Designing a nanobody against a YchJ-like middle NTF2-like domain-containing protein

This site mixes aromatic and aliphatic side chains with charged and polar ones, spread over helices, strands and loops. A binder has to cover nonpolar surface without stripping water from polar groups that it cannot pair. The target is a YchJ-like middle NTF2-like domain-containing protein from unclassified Planctomycetota, and the sequence may be one domain of it. All structures and binding outcomes here are computed, not measured.

Target sequence: MNWPPNEECPCHSGTKYKRCCRPLHRGSAAETPAALMRSRFSAFACGLSRHVMDTTHPDGTAFEADRAAWERSIQTFSDGIEFAGLEILSSDIDGDEGHVSFRAMLLHAGKDASFTEHSRFLKEGGRWLYHSGTIE

Starting nanobody: QVQLQESGGGLVQPGGSLRLSCTASESIYILMSMGWYRQISGKERELVARINIFNDRIDYSDSVKGRFTITRDNTKNTVYLQMNSLKRGDTAVYYCNAKRRSLGVSEQIWGQGTQVTVSS

Here is the predicted structure of the unmutated complex.
Amino acid sequence: MNWPPNEECPCHSGTKYKRCCRPLHRGSAAETPAALMRSRFSAFACGLSRHVMDTTHPDGTAFEADRAAWERSIQTFSDGIEFAGLEILSSDIDGDEGHVSFRAMLLHAGKDASFTEHSRFLKEGGRWLYHSGTIE
Amino acid sequence: QVQLQESGGGLVQPGGSLRLSCTASESIYILMSMGWYRQISGKERELVARINIFNDRIDYSDSVKGRFTITRDNTKNTVYLQMNSLKRGDTAVYYCNAKRRSLGVSEQIWGQGTQVTVSS
Repeated sequence: MNWPPNEECPCHSGTKYKRCCRPLHRGSAAETPAALMRSRFSAFACGLSRHVMDTTHPDGTAFEADRAAWERSIQTFSDGIEFAGLEILSSDIDGDEGHVSFRAMLLHAGKDASFTEHSRFLKEGGRWLYHSGTIE
Repeated sequence: QVQLQESGGGLVQPGGSLRLSCTASESIYILMSMGWYRQISGKERELVARINIFNDRIDYSDSVKGRFTITRDNTKNTVYLQMNSLKRGDTAVYYCNAKRRSLGVSEQIWGQGTQVTVSS
């Protein structure tokens, strides 16, 4: 699915998709953990399951060896959720490790499914990857 | 933070029936799935039945197909496991399980378990 490049990015940054998450969805490396997190949020919203999978650290708890089942799981989540908002609460980088805390404002069948997550990111080979997180 | 409360276990004769229930402490709509696993003494915990909250797809293990039925009541945040034609091999601790996925996190939530004993 191709989100229109001139529309507001599905990550709710307020910036056009083509100037926000689209380059990362097209293969560019995220410069920060927060940028990667935004690109993963928008990938879920657009049904770009491969971006989510390809930006997941292989040693992280979110990594699944059965890629077909993993992709289907992401697609089911993407199809069932309205991605209504995203707020970055904090972000930091210490060398090759980063953390982002964020509030995802989600609806599932019109019901509130929002959550807050503290996420850990690792930089490998010059690119940030999502490692793990905890839901508040 | 989501907690699961099971009930309905007990002692029953072979061929008998039991109904288990499991209630989530929060809205079922924050979950991807709810269901039941069991641990037969000396064995690993195994799936019994699971319902996908997004699309109502149900998975049963082969050992219970045709005998067990999972259903849900969204207004009570509850799933039920109707267990018919029980066999001695169904004796186990039955655990309610729920799965919550976020933007990368996959979290499993477990109940404390309820004993089902099939004995003459």

Numbering is sequential along each chain, not by an antibody scheme. Every change is made in the binder, whose binding loops are CDR1, CDR2 and CDR3. Each trial starts from the best design so far, called the baseline.

Trial 1. Leucine 31 goes to aspartate, arginine 100 to glutamate and serine 102 to glycine. Leu31 in CDR1 grazes target His108. In CDR3, Arg100 rests on target Ile135, while Ser102 meets target Phe115 and Ile135 and hydrogen bonds to Glu117. If the binder is given these changes, it is predicted to bind far worse. No reliable pose emerges, so contacts cannot explain the result, and the starting design stays.

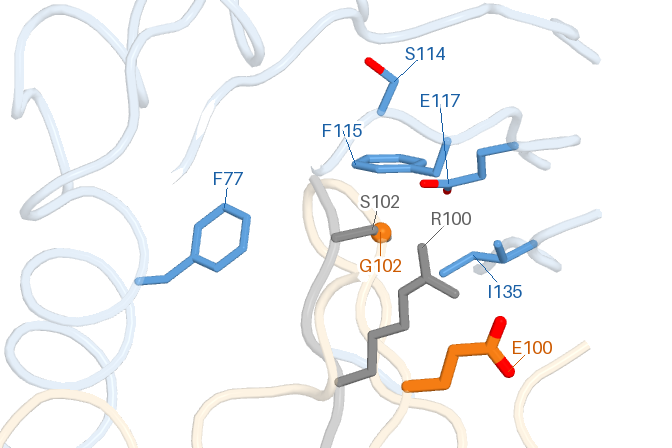
Serine 102 to glycine and arginine 100 to glutamate near target Phe115, Glu117 and Ile135, with old side chains gray, new ones orange and target residues blue. Only one of the repeated predictions is pictured each time, with dashes for its possible hydrogen bonds; the text counts only contacts that most of the models share.

Trial 2. Serine 102 goes to threonine, adding a methyl group where the binder meets target Phe115, Glu117 and Ile135. If we introduce this change, we can expect tighter binding. Thr102 keeps the nonpolar contacts but loses the hydrogen bond to Glu117, suggesting that a snugger fit or a stiffer loop outweighs that bond. This becomes the baseline.

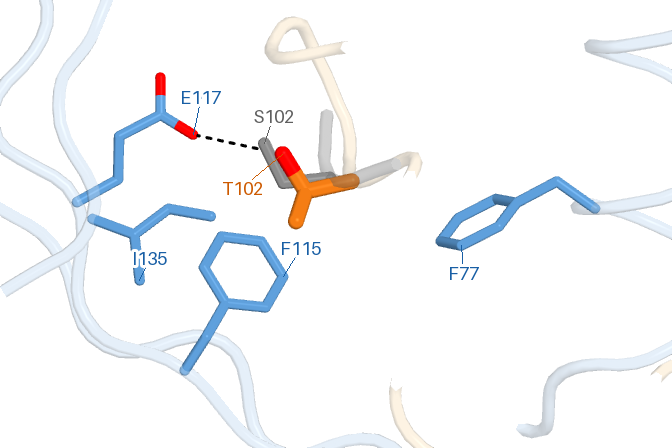
Serine 102 to threonine beside target Phe115, Glu117 and Ile135.

Trial 3. Leucine 31 goes to serine, arginine 100 to phenylalanine and threonine 102 to tyrosine. Leu31 brushes target His108, and the other two lie against target Ile135. The variant behaves in the prediction as a severely compromised binder. It cannot be placed with confidence and is dropped. The new rings may crowd the target's strands, but no change is isolated.

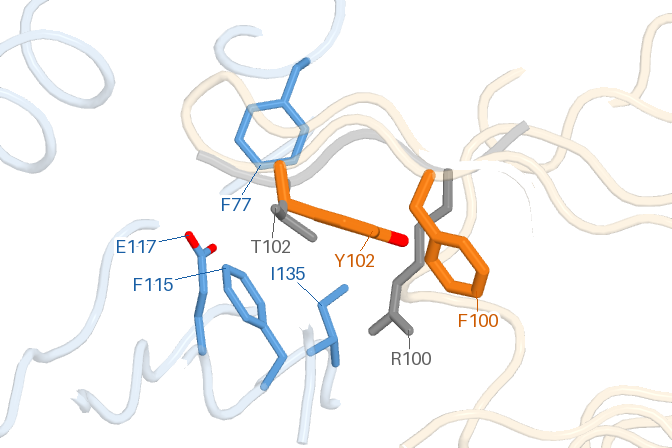
Threonine 102 to tyrosine and arginine 100 to phenylalanine near target Phe115 and Ile135.

Trial 4. Tyrosine 29 goes to aspartate, methionine 32 to alanine and arginine 100 to phenylalanine. Tyr29 in CDR1 lies along target loop residues His108, Ala109 and Lys111, with a backbone hydrogen bond to His108. Met32 touches Thr76 and Phe77 on a target helix, and Arg100 touches target Ile135. Following these changes, the target is predicted to be bound far worse than by the baseline, which stays. There is no dependable pose, so lost CDR1 packing is only a possible cause.

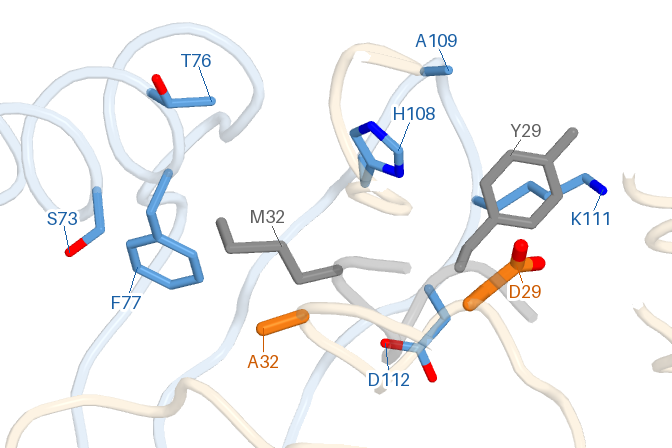
Tyrosine 29 to aspartate and methionine 32 to alanine near target Thr76, Phe77, His108 and Lys111.

Trial 5. Tyrosine 29 goes to asparagine, putting a small amide in place of the ring on target His108, Ala109 and Lys111. Given this change, the binder is expected to bind far worse. No trustworthy pose remains, and the tyrosine stays. A change here alone is enough to unsettle the modelled complex.

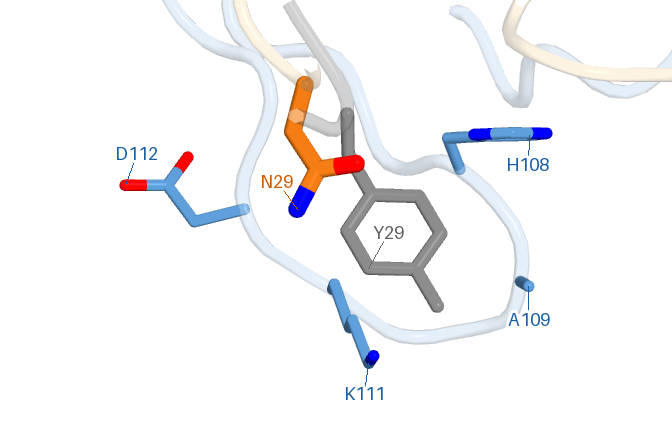
Tyrosine 29 to asparagine beside target His108, Ala109 and Lys111.

Trial 6. Tyrosine 29 goes to alanine, leaving a methyl group facing the same target loop. If we introduce this change, we can expect much looser binding. The pose is again uncertain, and the baseline holds. Since small polar and nonpolar replacements fare alike, the missing ring is the likely cause.

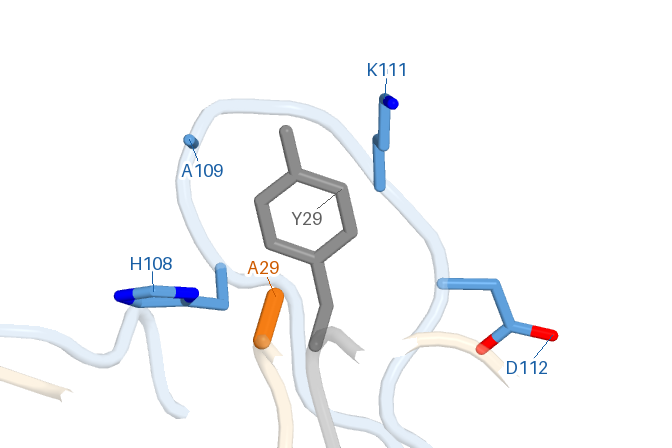
Tyrosine 29 to alanine beside target His108, Ala109 and Lys111.

Trial 7. In CDR3, arginine 101 goes to isoleucine and glutamate 107 to valine. Arg101 forms a salt bridge with target Glu64, hydrogen bonds to Ser73 and leans on Ser73 and Phe77. Binder Glu107 has no consistent partner. The variant is modelled as an improved binder and becomes the baseline. Ile101 sits against target Phe77 and His108, and Val107 skims target Ile135, while Ile30 loses target Ala113 and Thr102 loses target Phe115. Nonpolar packing may be worth more here than polar bonds that compete with water, though either change could supply the gain.

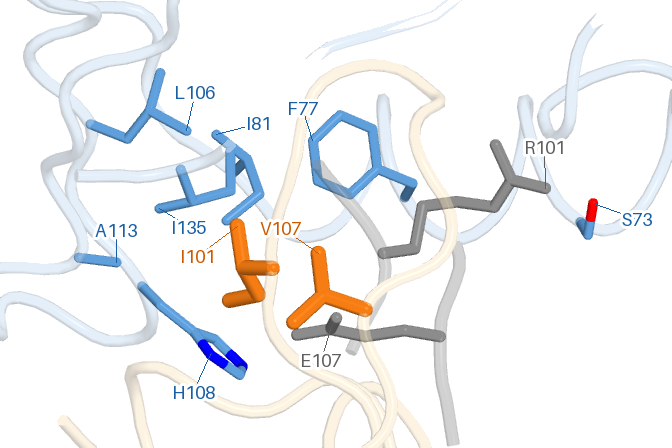
Arginine 101 to isoleucine and glutamate 107 to valine with target Phe77, His108 and Ile135.

Trial 8. Tyrosine 29, still against target His108, Ala109 and Lys111, goes to serine. Following this change, the target is predicted to be bound worse than by the baseline. Ser29 keeps the backbone hydrogen bond and the Lys111 contact, and Ile101 gains target Ile81. The packing from position 29 on His108 and Ala109 is gone, and the backbone bond apparently cannot make up for it. The tyrosine stays.

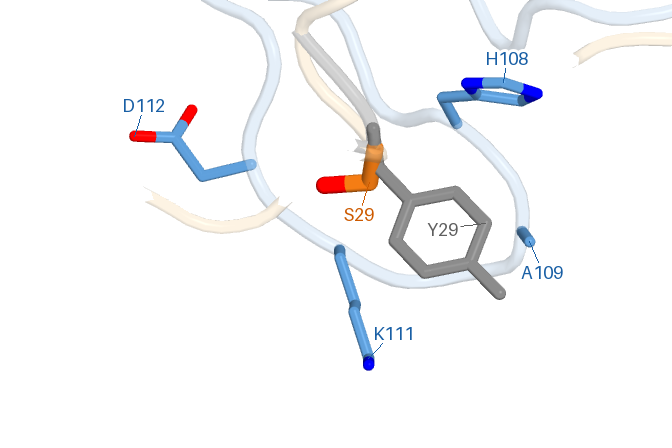
Tyrosine 29 to serine beside target His108, Ala109 and Lys111.

Trial 9. Tyrosine 29 goes to phenylalanine, phenylalanine 54 to leucine and isoleucine 101 to glutamine. Tyr29 lines the target's His108 loop, Phe54 in CDR2 covers target Thr76, Phe77, Gly80, Ile81 and His108, and Ile101 meets target Phe77 and His108. The variant behaves in the prediction as a compromised binder and is dropped. Phe29 loses target Ala109, Leu54 loses Gly80 and Gln101 only grazes Phe77. Binder Ile53 leaves target His108, although Ile30, Thr102 and Val105 gain contacts. Thinner packing around the target's helix and loop is a plausible cause.

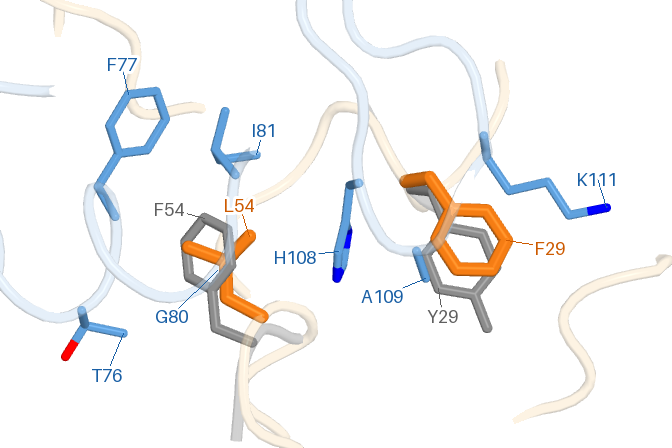
Phenylalanine 54 to leucine and tyrosine 29 to phenylalanine near target Phe77, Gly80, His108 and Ala109.

Trial 10. Phenylalanine 54 goes to methionine, isoleucine 101 to phenylalanine and leucine 103 to phenylalanine. The first two share target Phe77 and His108, while Leu103 in CDR3 occupies a pocket of target Phe41, Phe44, Phe77, Phe102 and Phe115. If the binder is given these changes, it is predicted to bind far worse. Met54 keeps the old contacts, Phe101 loses target His108, and Val105 trades target Gly133 and Ile135 for Ala62. Yet Phe103 adds target Met37, Phe83, Ala104 and Leu106, plus backbone hydrogen bonds to Glu117 and Tyr130. The contacts do not readily explain the loss, though the larger rings may strain CDR3. The baseline stands.

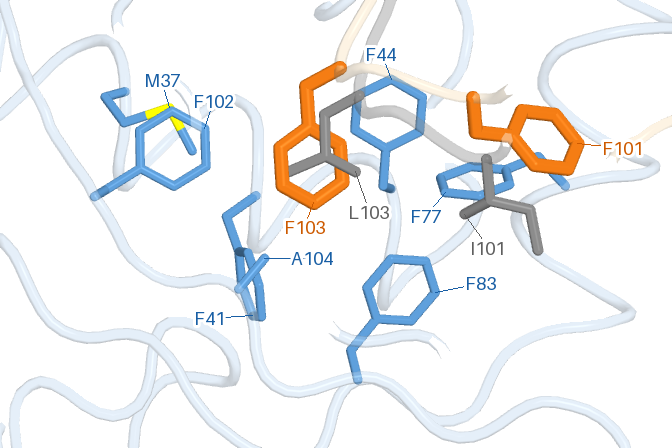
Leucine 103 and isoleucine 101, each to phenylalanine, among target Met37, Phe41, Phe44, Phe77 and Phe102.

Trial 11. Phenylalanine 54 goes to leucine, valine 105 to proline and serine 106 to aspartate. Phe54 spans the target's Phe77 helix and His108. In CDR3, Val105 rests on target Gly133 and Ile135, and Ser106 brushes target Thr61. If we introduce these changes, we can expect tighter binding. Leu54 gives up only target Gly80, Pro105 adds target Glu117, and Asp106 has no lasting contact. In CDR2, Ile53 gains a backbone hydrogen bond to target His108, and Asn55 reaches target Thr76. Leucine may let CDR2 settle closer and proline may steady CDR3, but their shares are unknown. All three changes enter the baseline.

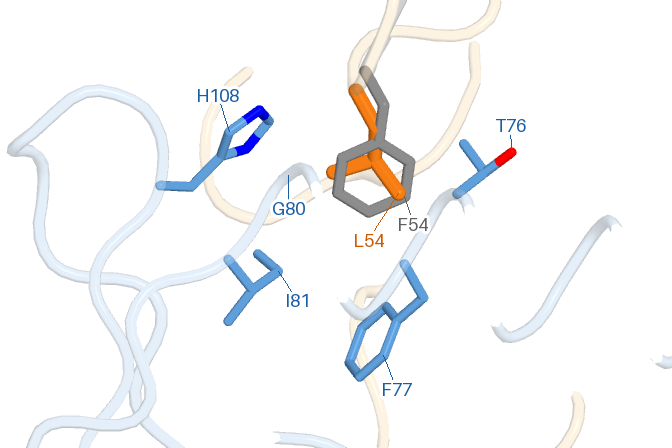
Phenylalanine 54 to leucine against target Thr76, Phe77, Ile81 and His108.

Trial 12. Tyrosine 29 goes to glycine, isoleucine 53 to valine and arginine 100 to tyrosine. Tyr29 and Ile53 both hold target His108, and Arg100 now hydrogen bonds to the backbone of target Ser114. Following these changes, the target is predicted to be bound far worse than by the baseline, which is kept. The pose shifts: Gly29 scarcely reaches target Ala113, Val53 and Tyr100 have no stable partners, and Ile30 replaces Leu54 on target Phe77, Ile81 and His108. The grip around His108 probably helps orient the binder.

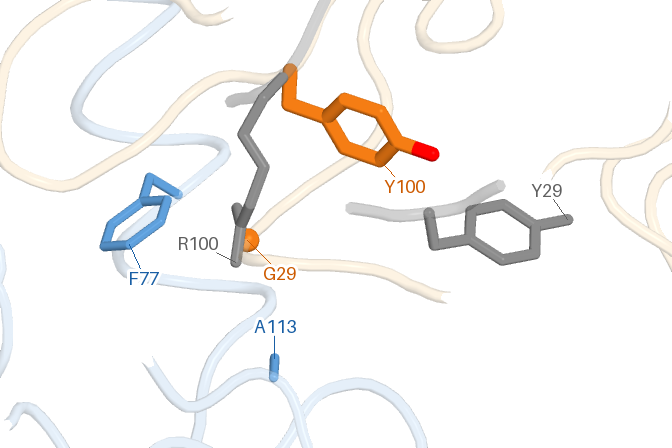
Tyrosine 29 to glycine and arginine 100 to tyrosine near target Phe77 and Ala113, with the old binder laid onto the new pose.

Trial 13. Leucine 54 goes to glutamine and proline 105 to tyrosine. Leu54 covers target Thr76, Phe77, Ile81 and His108, and Pro105 covers target Glu117, Gly133 and Ile135. Given these changes, the binder is predicted to bind worse. Gln54 touches only target Gly80 and His108. Tyr105 trades target Gly133 and Ile135 for Ala62 and Tyr130 and hydrogen bonds to Glu117. Target His108 loses its packing with Tyr29 and its bond to Ile53. The new contacts seem not to repay these losses, and the baseline stays.

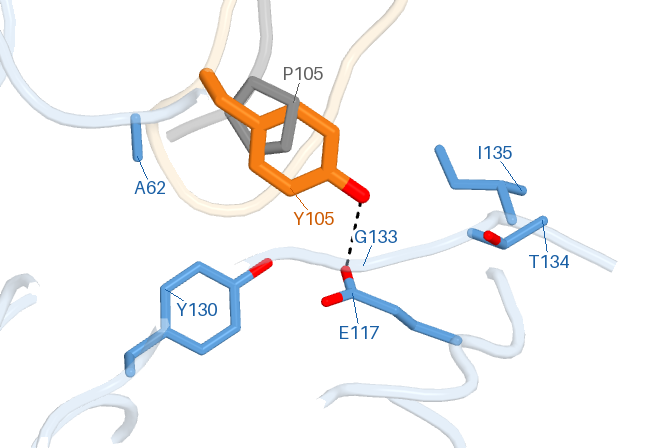
Proline 105 to tyrosine near target Ala62, Glu117, Tyr130 and Ile135, with the old binder laid onto the new pose.

Trial 14. Tyrosine 29, on the target's His108 loop, goes to glutamine, and threonine 102, on target Ile135, goes to glutamate. If we introduce these changes, we can expect much looser binding. Gln29 keeps the backbone bond but rests only on target Lys111, and Ile53 lets go of target His108, though Ile101 gains target Ile81 and Ala113. Glu102 still meets Ile135. Both the lost ring and a charge against nonpolar surface may contribute, and neither change is kept.

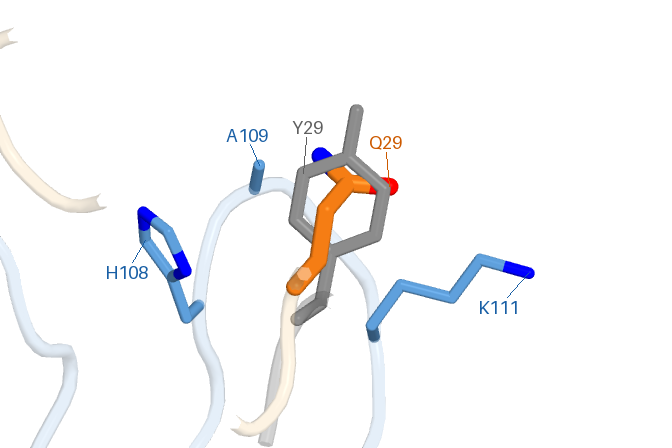
Tyrosine 29 to glutamine beside target His108, Ala109 and Lys111.

Trial 15. Leucine 54 goes to phenylalanine, isoleucine 101 to tyrosine and proline 105 to isoleucine. The first two share target Phe77 and His108, and Pro105 lies on target Glu117, Gly133 and Ile135. The variant is modelled as a compromised binder and is dropped. Phe54 regains target Gly80, Tyr101 trades target His108 for Ile81, and Ile105 meets target Ala62, Tyr130 and Gly133. Binder Ile53 and Asn55 lose their partners, and Asp106 nears target Glu64. Added bulk may displace the loops and bring these like charges together.

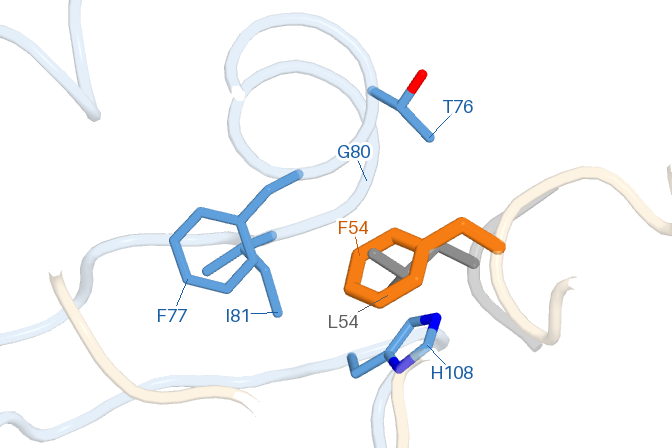
Leucine 54 to phenylalanine against target Thr76, Phe77, Gly80 and His108.

Trial 16. Asparagine 52 goes to aspartate, threonine 102 to asparagine and leucine 103 to arginine. Asn52 in CDR2 grazes target Thr76, Thr102 touches target Ile135, and Leu103 sits in the phenylalanine pocket. Following these changes, the target is predicted to be bound far worse than by the baseline, which stays. No credible pose is found. A charge aimed into the nonpolar pocket is the likeliest cause, though it is not tested alone.

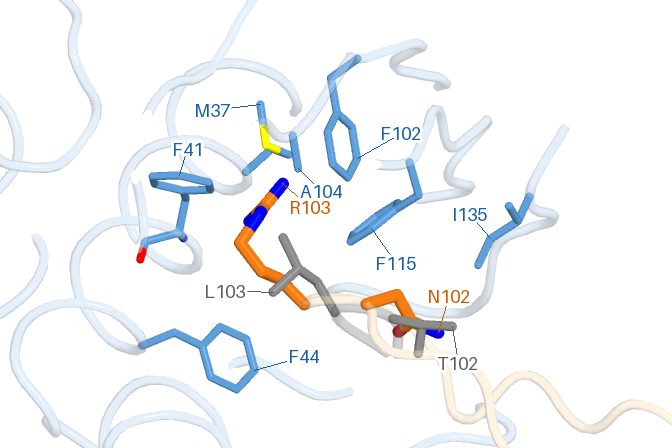
Leucine 103 to arginine and threonine 102 to asparagine near target Phe41, Phe44, Phe115 and Ile135.

The best design is that of trial 11. It carries phenylalanine 54 to leucine, arginine 101 to isoleucine, serine 102 to threonine, valine 105 to proline, serine 106 to aspartate and glutamate 107 to valine. It is predicted to bind far better than the start, through a confidently modelled interface.

Final sequence: QVQLQESGGGLVQPGGSLRLSCTASESIYILMSMGWYRQISGKERELVARINILNDRIDYSDSVKGRFTITRDNTKNTVYLQMNSLKRGDTAVYYCNAKRITLGPDVQIWGQGTQVTVSS

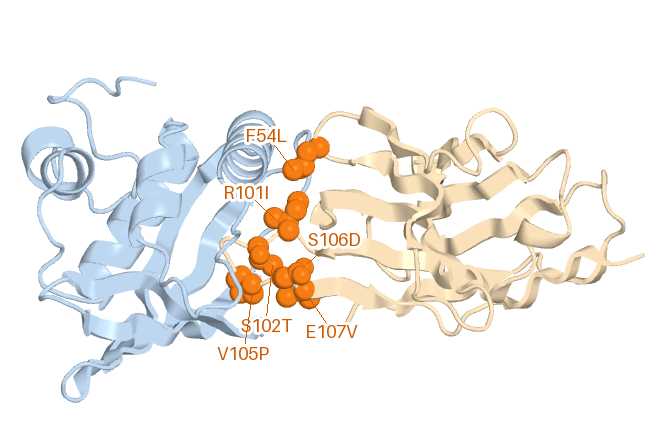
The final complex, with the target pale blue, the binder pale orange and side chains that differ from the start as orange spheres.

The predictions favor a largely nonpolar interface supported by backbone hydrogen bonds. The firmest evidence, from single changes, is for tyrosine at binder position 29, against the target's His108 loop, and for threonine over serine at 102, against target Ile135. Grouped changes suggest medium aliphatic side chains at binder positions 54 and 101, on target Phe77 and His108, leucine at 103 in the phenylalanine pocket, and proline at 105 over the strands. Binder Ile53 and Arg100 add hydrogen bonds to target His108 and Ser114, while Asp106 and Val107 have no demonstrated role.

The predictions disfavor small or polar replacements for the ring at binder position 29. With less certainty, they also disfavor glutamine at 54 or 101, charge at 102 or 103, and aromatic rings at 101 through 103, even where a ring reaches more of the target.